# Design review: a minibinder against ribosomal protein uS8

The starting design was a 64-residue helical minibinder that laid its first and third helices against uS8, a protein of the bacterial small ribosomal subunit.

Target sequence: MTTDPIADMLTQIRNAIAVKKSEISLRHSMLKENLANVFEHEGWIKKVEATGDGTQKMLRLELRYSPNGSPSITGIKRVSKPGQRIYARVSEIPKLRVGIGATIISTSRGLMTDKQARQAKVGGEVICQIW

Starting binder sequence: DEEEEIDERLFDAFLRFRKEGTEESFERLKAVAEEAREKLSGTVYRNMMNMIAESVEAFLRKNQ

A model of the two together, with the target as the first chain:
């Protein structure tokens, strides 16, 4: 039983990059899929694909590497956790910037980057940071 | 504009409720949530309710 499935997902990504895997497979959930879609759209991973059905449904993530072998993802960090949720108002979002990376925020309008949340003028739960 | 305003007010009421944990802050949260139900789209409202549900449930159990 996993108490923080998102932290587990991020750890699996980090470990896969460390050994230069081309892809990983995770047990599916809508939250994991939504987060992976943001990563794909923003260019951090190459592709996300749901496979299978029912209790065997899986989420396949293709990791992205540059032609010289460098991973697109340099680092990834869980911020808000079960038992210690972290929220940010719109005014606090600029403080969350991670250089050229992104902070992922779960808002009333969906899961999005800090840049998107600022443009949409919504705050929310600070899920993770990726750079 | 009006939807953005009520969304922000609801989020603010939620954060104050989490910080204060009082009956007063809960009543304010409920009042704003009722107004939001009338003004927010169903999807946005449901997402907000999902966000606050854990905190509200914990509060109600502790104060029964």
């Amino acid at each position: 039983m996993t108490t923080d499935p998102i932290a587990d997902m991020l750890t699996q990504i980090r470990n896969a990059i460390a050994v230069k895997k081309s892809e990983i497979s995770l047990r599916h959930s809508m939250l994991k899929e939504n987060l992976a879609n943001v990563f794909e759209h923003e260019g951090w991973i190459k592709k996300v694909e749901a496979t299978g059905d029912g209790t065997q449904k899986m989420l396949r993530l293709e990791l992205r590497y540059s032609p010289n072998g460098s991973p697109s993802i340099t680092g990834i960090k869980r911020v808000s956790k079960p038992g210690q949720r972290i929220y940010a108002r719109v005014s606090e979002i600029p403080k969350l910037r991670v250089g050229i990376g992104a902070t992922i925020i779960s808002t009333s309008r969906g899961l999005m980057t800090d840049k998107q949340a600022r443009q949409a003028k919504v705050g929310g739960e600070v899920i993770c940071q990726i750079w | 504009d009006e939807e953005e305003e009520i969304d922000e007010r609801l989020f603010d009421a939620f954060l104050r409720f989490r910080k204060e944990g009082t009956e007063e802050s809960f009543e304010r949260l409920k009042a704003v949530a009722e107004e939001a139900r009338e003004k927010l789209s169903g999807t946005v409202y449901r997402n907000m309710m999902n966000m606050i549900a854990e905190s509200v449930e914990a509060f109600l159990r502790k104060n029964q």

From the binder's first helix, Phe11 lay across target Tyr87, Ala88, Arg89, Gly123 and Gly124, while Phe14, Leu15 and Arg18 gathered around Tyr87. The third helix brought Asn47 and Met48 to target Ser108, and Met51 to Tyr87 and Thr107. Binder Asp7, Asp12 and Glu54 formed salt bridges with target Arg109, Arg89 and Arg85, respectively. Throughout, residues numbered 85 or higher belong to the target.

All structures and binding outcomes here were computed, and none was measured.

## 1. Binder positions 15 and 47

Changing leucine 15 to phenylalanine and asparagine 47 to serine was predicted to make binding much weaker. Leu15 had rested against target Tyr87 and Arg89, and Asn47 had hydrogen-bonded to the backbone of Ser108. The candidate could not be placed reliably. A ring may have crowded the first site, or serine may have fallen short of the second.

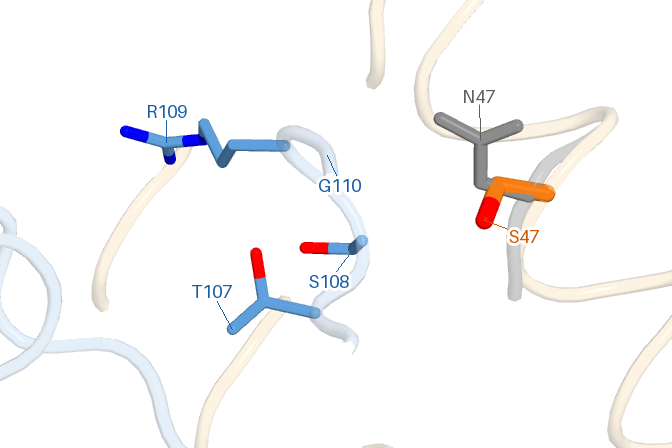
Asparagine 47 to serine near target Ser108 and Arg109, overlaid on the earlier pose, with the old side chain gray, the new one orange and target residues blue. The close-ups each come from a single predicted structure, whose polar contacts are dashed; the discussion ignores those that don't recur across predictions.

## 2. Binder positions 14 and 18

With phenylalanine 14 changed to tyrosine and arginine 18 to tryptophan, the binder fell far below the running best in predicted binding. Both positions still lay against target Tyr87; Tyr14 added a hydrogen bond to it, and Trp18 also reached Arg85. These added contacts did not explain the loss.

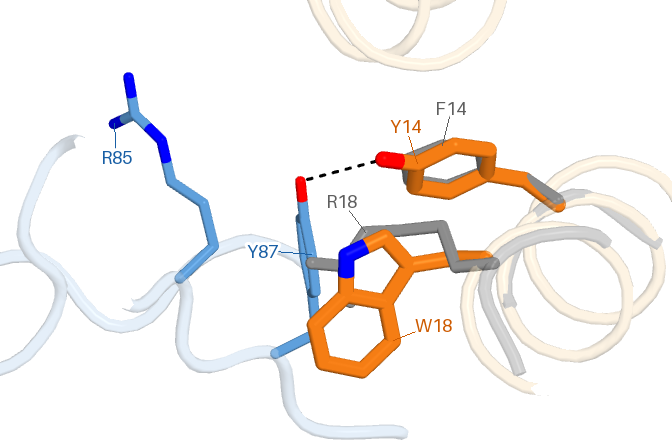
Phenylalanine 14 to tyrosine and arginine 18 to tryptophan beside target Arg85 and Tyr87.

## 3. Binder positions 16 and 42

Between the running best and a candidate changing arginine 16 to alanine and glycine 42 to proline, the prediction favored neither. These positions, in the first and third helices, made no lasting contact with the target before or after, which probably explains the tolerance. The starting design stayed in place.

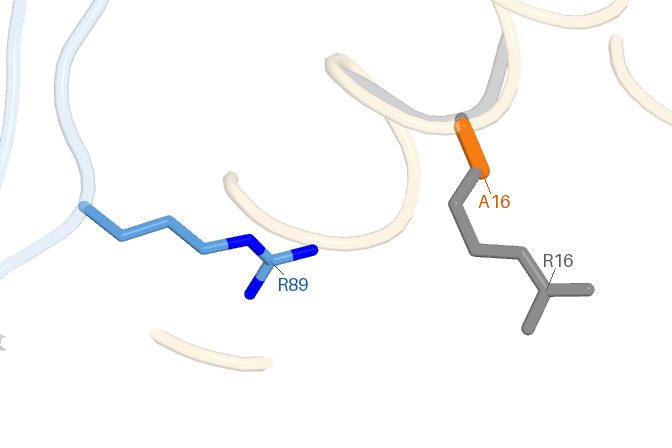
Arginine 16 to alanine, shown with target Arg89.

## 4. Binder positions 4 and 11

Changing glutamate 4 to glutamine and phenylalanine 11 to glutamine was expected to leave the binder holding the target far less well. Glu4, in the opening loop, had only grazed target Arg109, Ala120 and Lys121, whereas Phe11 had covered the middle of the site. No dependable pose emerged. A polar amide replacing that hydrophobic ring was the likelier cause, though it was not tested alone.

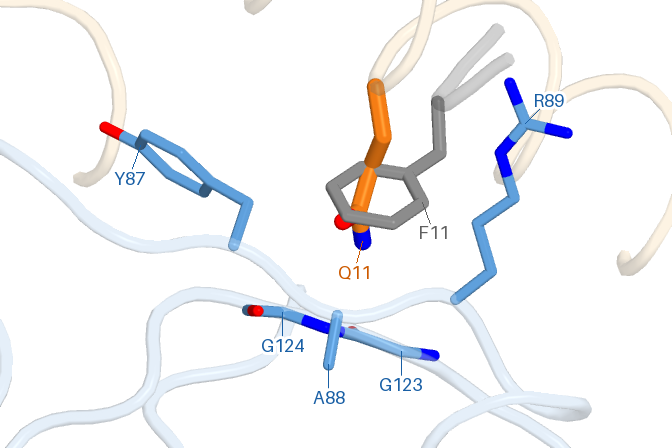
Phenylalanine 11 to glutamine among target Tyr87, Ala88, Arg89, Gly123 and Gly124.

## 5. Binder positions 11 and 16

With phenylalanine 11 changed to tyrosine and arginine 16 to glycine, the modelled binder underperformed the running best. Tyr11 hydrogen-bonded to the backbones of target Ala88 and Gly124 but stopped packing against Tyr87 and Arg89. Binder Arg18 gained a hydrogen bond to the Arg85 backbone. The new bonds may not have repaid the lost packing, or glycine, though clear of the target, may have loosened the first helix.

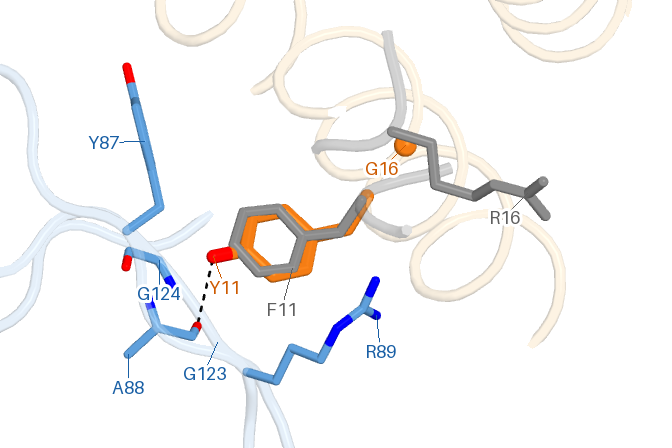
Phenylalanine 11 to tyrosine and arginine 16 to glycine, with target Tyr87 to Arg89, Gly123 and Gly124.

## 6. Binder positions 11 and 48

Changing phenylalanine 11 to isoleucine and methionine 48 to serine gave a large predicted impairment. The model found no convincing placement. Isoleucine is hydrophobic, but it branches close to the backbone and may have fitted poorly where the ring had lain. Serine also removed most of the side chain that Met48 had pressed against target Ser108.

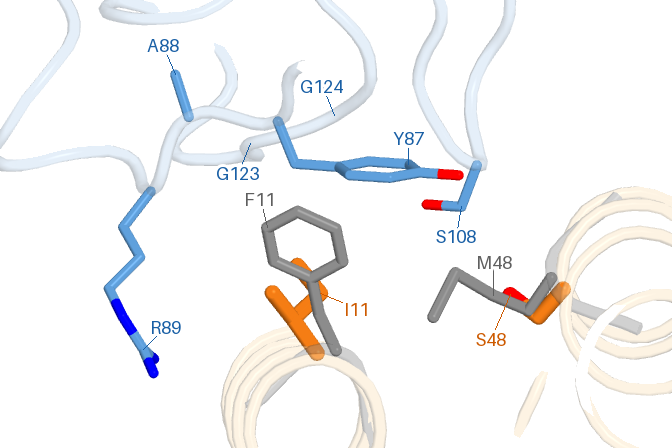
Phenylalanine 11 to isoleucine and methionine 48 to serine, overlaid on the earlier pose near target Tyr87, Ser108 and Gly123.

## 7. Binder positions 8 and 44

Changing glutamate 8 to arginine and valine 44 to alanine was predicted to strengthen binding. Val44 had only brushed target Ser108 and Arg109, while Ala44 packed against Ser108. Position 8 had no steady contact in either form, and binder Asp7 lost its salt bridge to Arg109. The smaller, helix-favoring alanine may have let the third helix settle against the target loop. Both changes passed into the new running best.

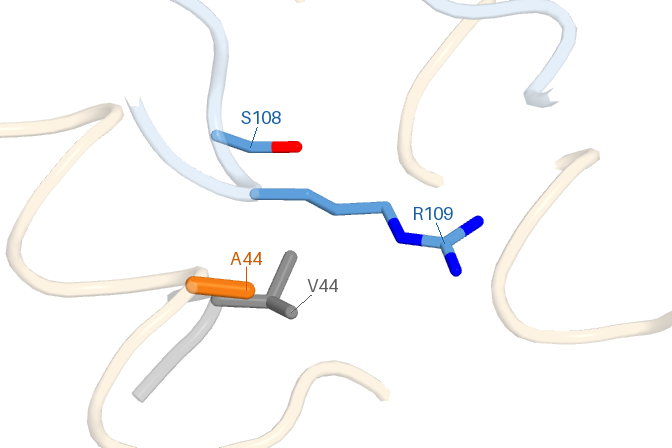
Valine 44 to alanine beside target Ser108 and Arg109.

## 8. Binder positions 11 and 23

With phenylalanine 11 changed to leucine and glutamate 23 to arginine, the binder outperformed the running best in the prediction. Of the ring's former partners, Leu11 kept only target Gly123, but binder Met51 now reached Gly124. Position 23, on the second helix, stayed clear of the target. Glycines leave the backbone exposed to close packing, and a more compact side chain may have let both helices approach it. Both changes were carried forward.

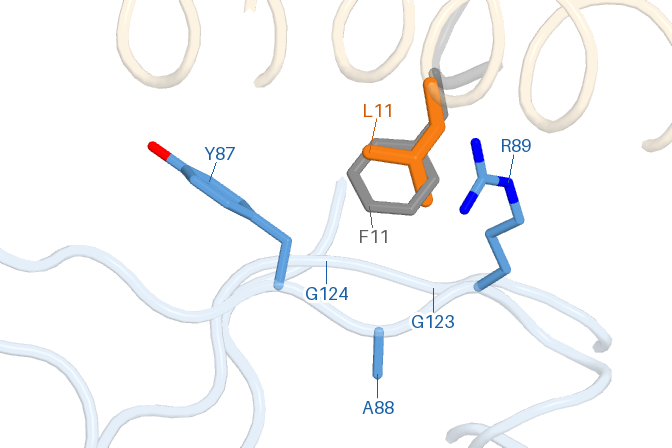
Phenylalanine 11 to leucine among target Tyr87, Ala88, Arg89, Gly123 and Gly124.

## 9. Binder positions 11 and 14

Against a candidate changing leucine 11 to serine and phenylalanine 14 to methionine, the running best was by far the better predicted binder. The candidate's position on the target was uncertain. Serine gave up the hydrophobic cover over target Gly123, and flexible methionine replaced the ring against Tyr87, so the center of the interface probably lost support.

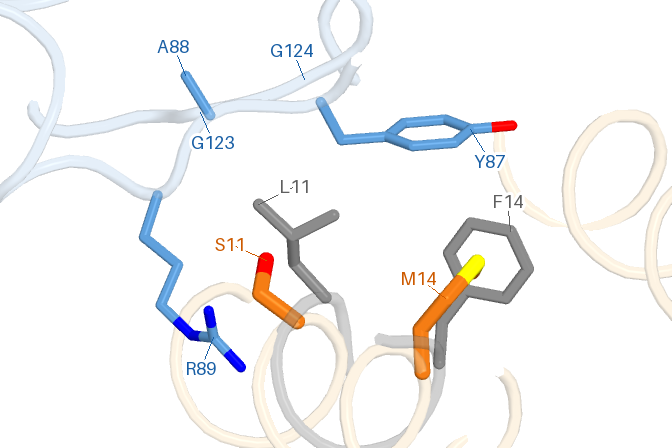
Leucine 11 to serine and phenylalanine 14 to methionine, overlaid on the earlier pose near target Tyr87 and Gly123.

## 10. Binder positions 7 and 54

Given the changes aspartate 7 to glutamine and glutamate 54 to glutamine, the binder was expected to bind much worse. Asp7 had hydrogen-bonded to target Ser108, and Glu54 had paired with Arg85. No reliable complex was obtained. Removing two negative charges plausibly hurt on a surface bordered by arginines.

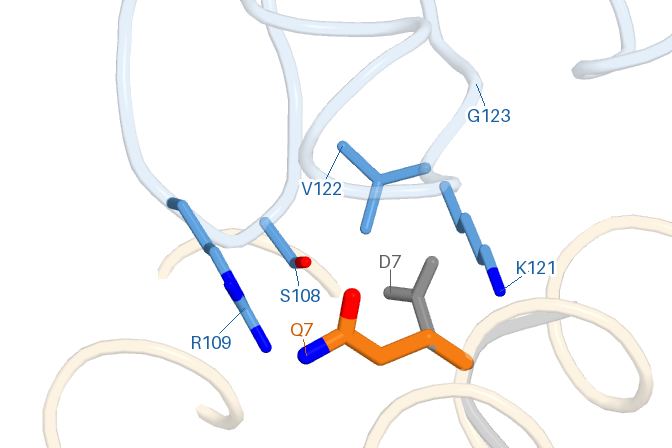
Aspartate 7 to glutamine near target Ser108, Arg109 and Val122.

## 11. Binder positions 4 and 14

With glutamate 4 changed to methionine and phenylalanine 14 to leucine, the modelled binder lagged far behind the running best. Glu4 had by then been resting against target Lys121, and Phe14 against Tyr87. The new pose was too uncertain to interpret. Leucine may have been a poor substitute for ring-to-ring packing, although the loop change could also have contributed.

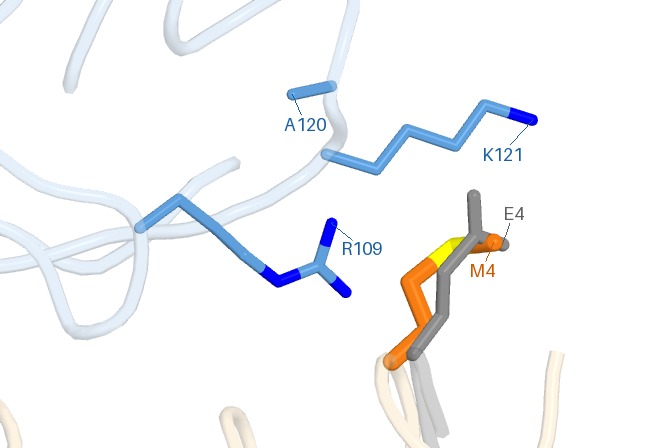
Glutamate 4 to methionine near target Arg109, Ala120 and Lys121.

## 12. Binder positions 15 and 43

Changing leucine 15 to phenylalanine and threonine 43 to glutamine brought a severe predicted impairment. Thr43 had only skimmed target Ser108, while Leu15 had packed against Tyr87 and Arg89. As in the first candidate, Phe15 came without a trustworthy pose, suggesting limited room there, though each attempt included a second change.

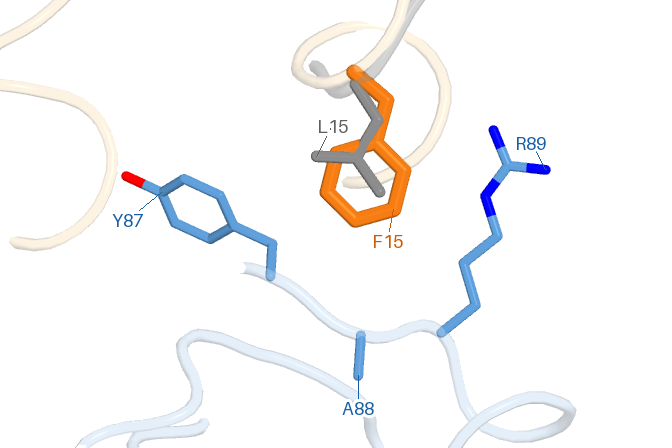
Leucine 15 to phenylalanine beside target Tyr87, Ala88 and Arg89.

## 13. Binder positions 47 and 48

Changing asparagine 47 to tyrosine and methionine 48 to lysine was predicted to weaken binding sharply. Both original residues had packed against target Ser108, with Asn47 also bonding to its backbone. The model could not dock the candidate with confidence. Tyrosine probably could not reproduce the amide's bond, and lysine would have brought positive charge toward the loop carrying Arg109.

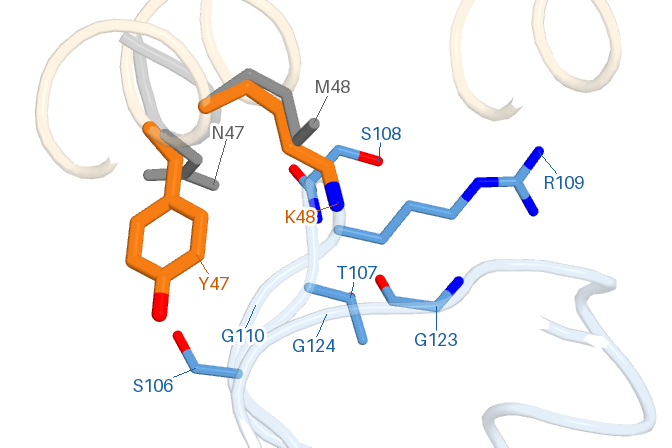
Asparagine 47 to tyrosine and methionine 48 to lysine, overlaid on the earlier pose near target Ser106 to Gly110.

## 14. Binder positions 44 and 54

With alanine 44 changed to glycine and glutamate 54 to asparagine, the binder fell well short of the running best in predicted binding. The pose shifted, Gly44 scarcely met target Ser108, and the shorter, neutral Asn54 lost the salt bridge to Arg85. The third helix seemed to have lost its footing at two separate points.

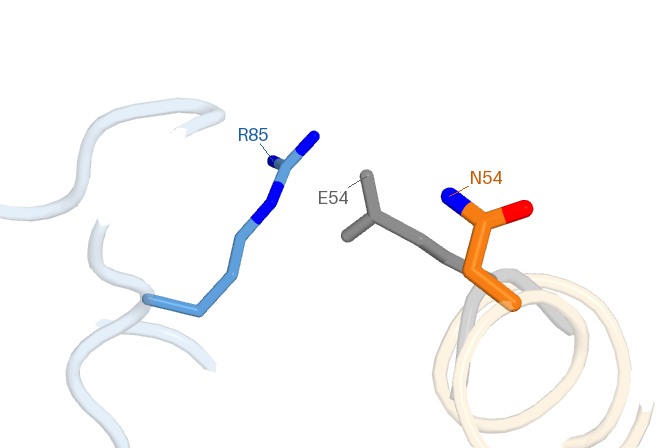
Glutamate 54 to asparagine beside target Arg85.

## 15. Binder positions 12 and 18

Compared with a candidate changing aspartate 12 to tyrosine and arginine 18 to glutamine, the prediction strongly favored the running best. The candidate had no well-defined pose. Tyrosine could not replace the salt bridge from Asp12 to target Arg89, and glutamine offered less length to lay along Tyr87; either loss could have mattered.

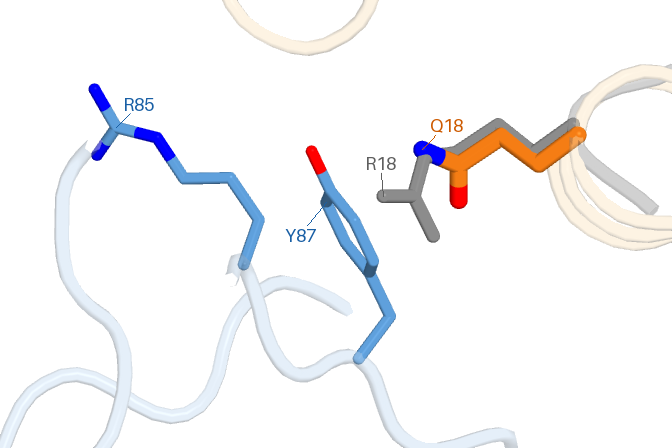
Arginine 18 to glutamine near target Arg85 and Tyr87.

## 16. Binder positions 7 and 14

Changing aspartate 7 to threonine and phenylalanine 14 to tryptophan was expected to make the binder hold the target much more weakly. Its placement was again unresolved. Threonine removed the carboxylate that had bonded to target Ser108, and tryptophan may have been too bulky beside Tyr87.

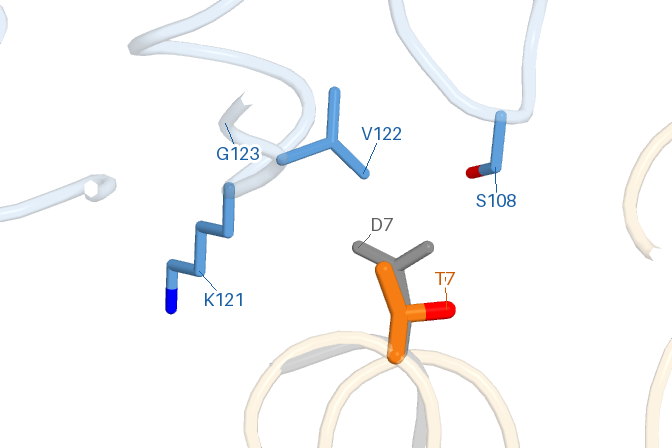
Aspartate 7 to threonine, overlaid on the earlier pose near target Ser108, Val122 and Gly123.

## 17. Binder positions 3 and 4

With glutamate 3 changed to aspartate and glutamate 4 to alanine, the modelled binder outbound the running best. Glu3 had made no steady contact, but Asp3 hydrogen-bonded through its backbone to target Arg109. Ala4 traded packing on Lys121 for light contact with Arg109 and Ala120 to Val122. Binder Asp7 regained its Arg109 salt bridge and packed against Val122, while Arg8 reached Val90. Shorter side chains may have let this end of the binder draw closer. Both changes were kept.

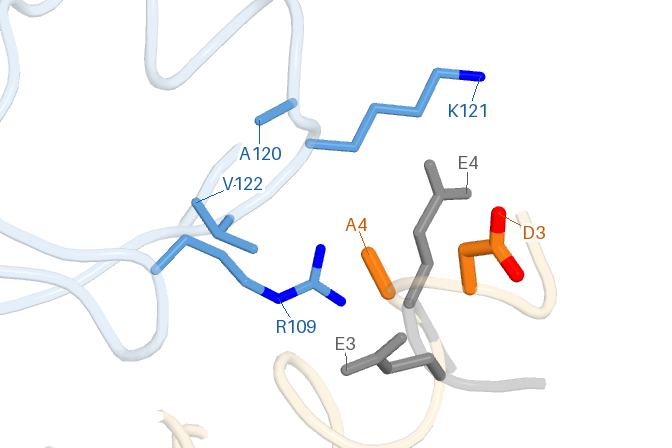
Glutamate 3 to aspartate and glutamate 4 to alanine near target Arg109, Ala120, Lys121 and Val122.

## The final design and what the target wants

Candidate 17 was the best overall, with a confidently modelled interface and predicted binding far better than the start. It carried Asp3, Ala4, Arg8, Leu11, Arg23 and Ala44.

Final binder sequence: DEDAEIDRRLLDAFLRFRKEGTRESFERLKAVAEEAREKLSGTAYRNMMNMIAESVEAFLRKNQ

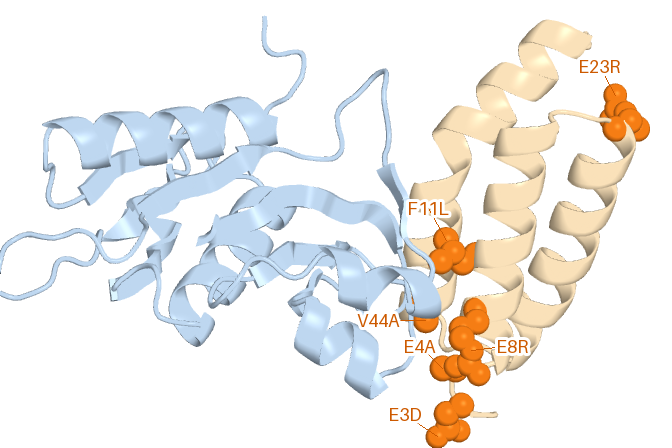
The final complex, with the target pale blue, the binder pale orange and side chains differing from the start as orange spheres.

The predictions favored a hydrophobic center over target Tyr87, Gly123 and Gly124, supplied by binder Leu11, Phe14, Leu15 and Met51, with the long Arg18 alongside. Around it, they favored acids at 7, 12 and 54 facing target Arg109, Arg89 and Arg85. At target Ser108, the preferred set was a small Ala44, a hydrogen-bonding Asn47 and a nonpolar Met48. Short residues at 3 and 4 suited the edge of the site, where binder Arg8 finally packed against Val90 and Lys121 and bonded to the Lys121 backbone.

The predictions argued against polar residues or isoleucine at 11, replacing Phe14, enlarging Leu15, removing the interface acids and disturbing Asn47 or Met48. Extra hydrogen bonds were no guarantee of improvement. Because every candidate carried two changes, each single-position preference remains an inference.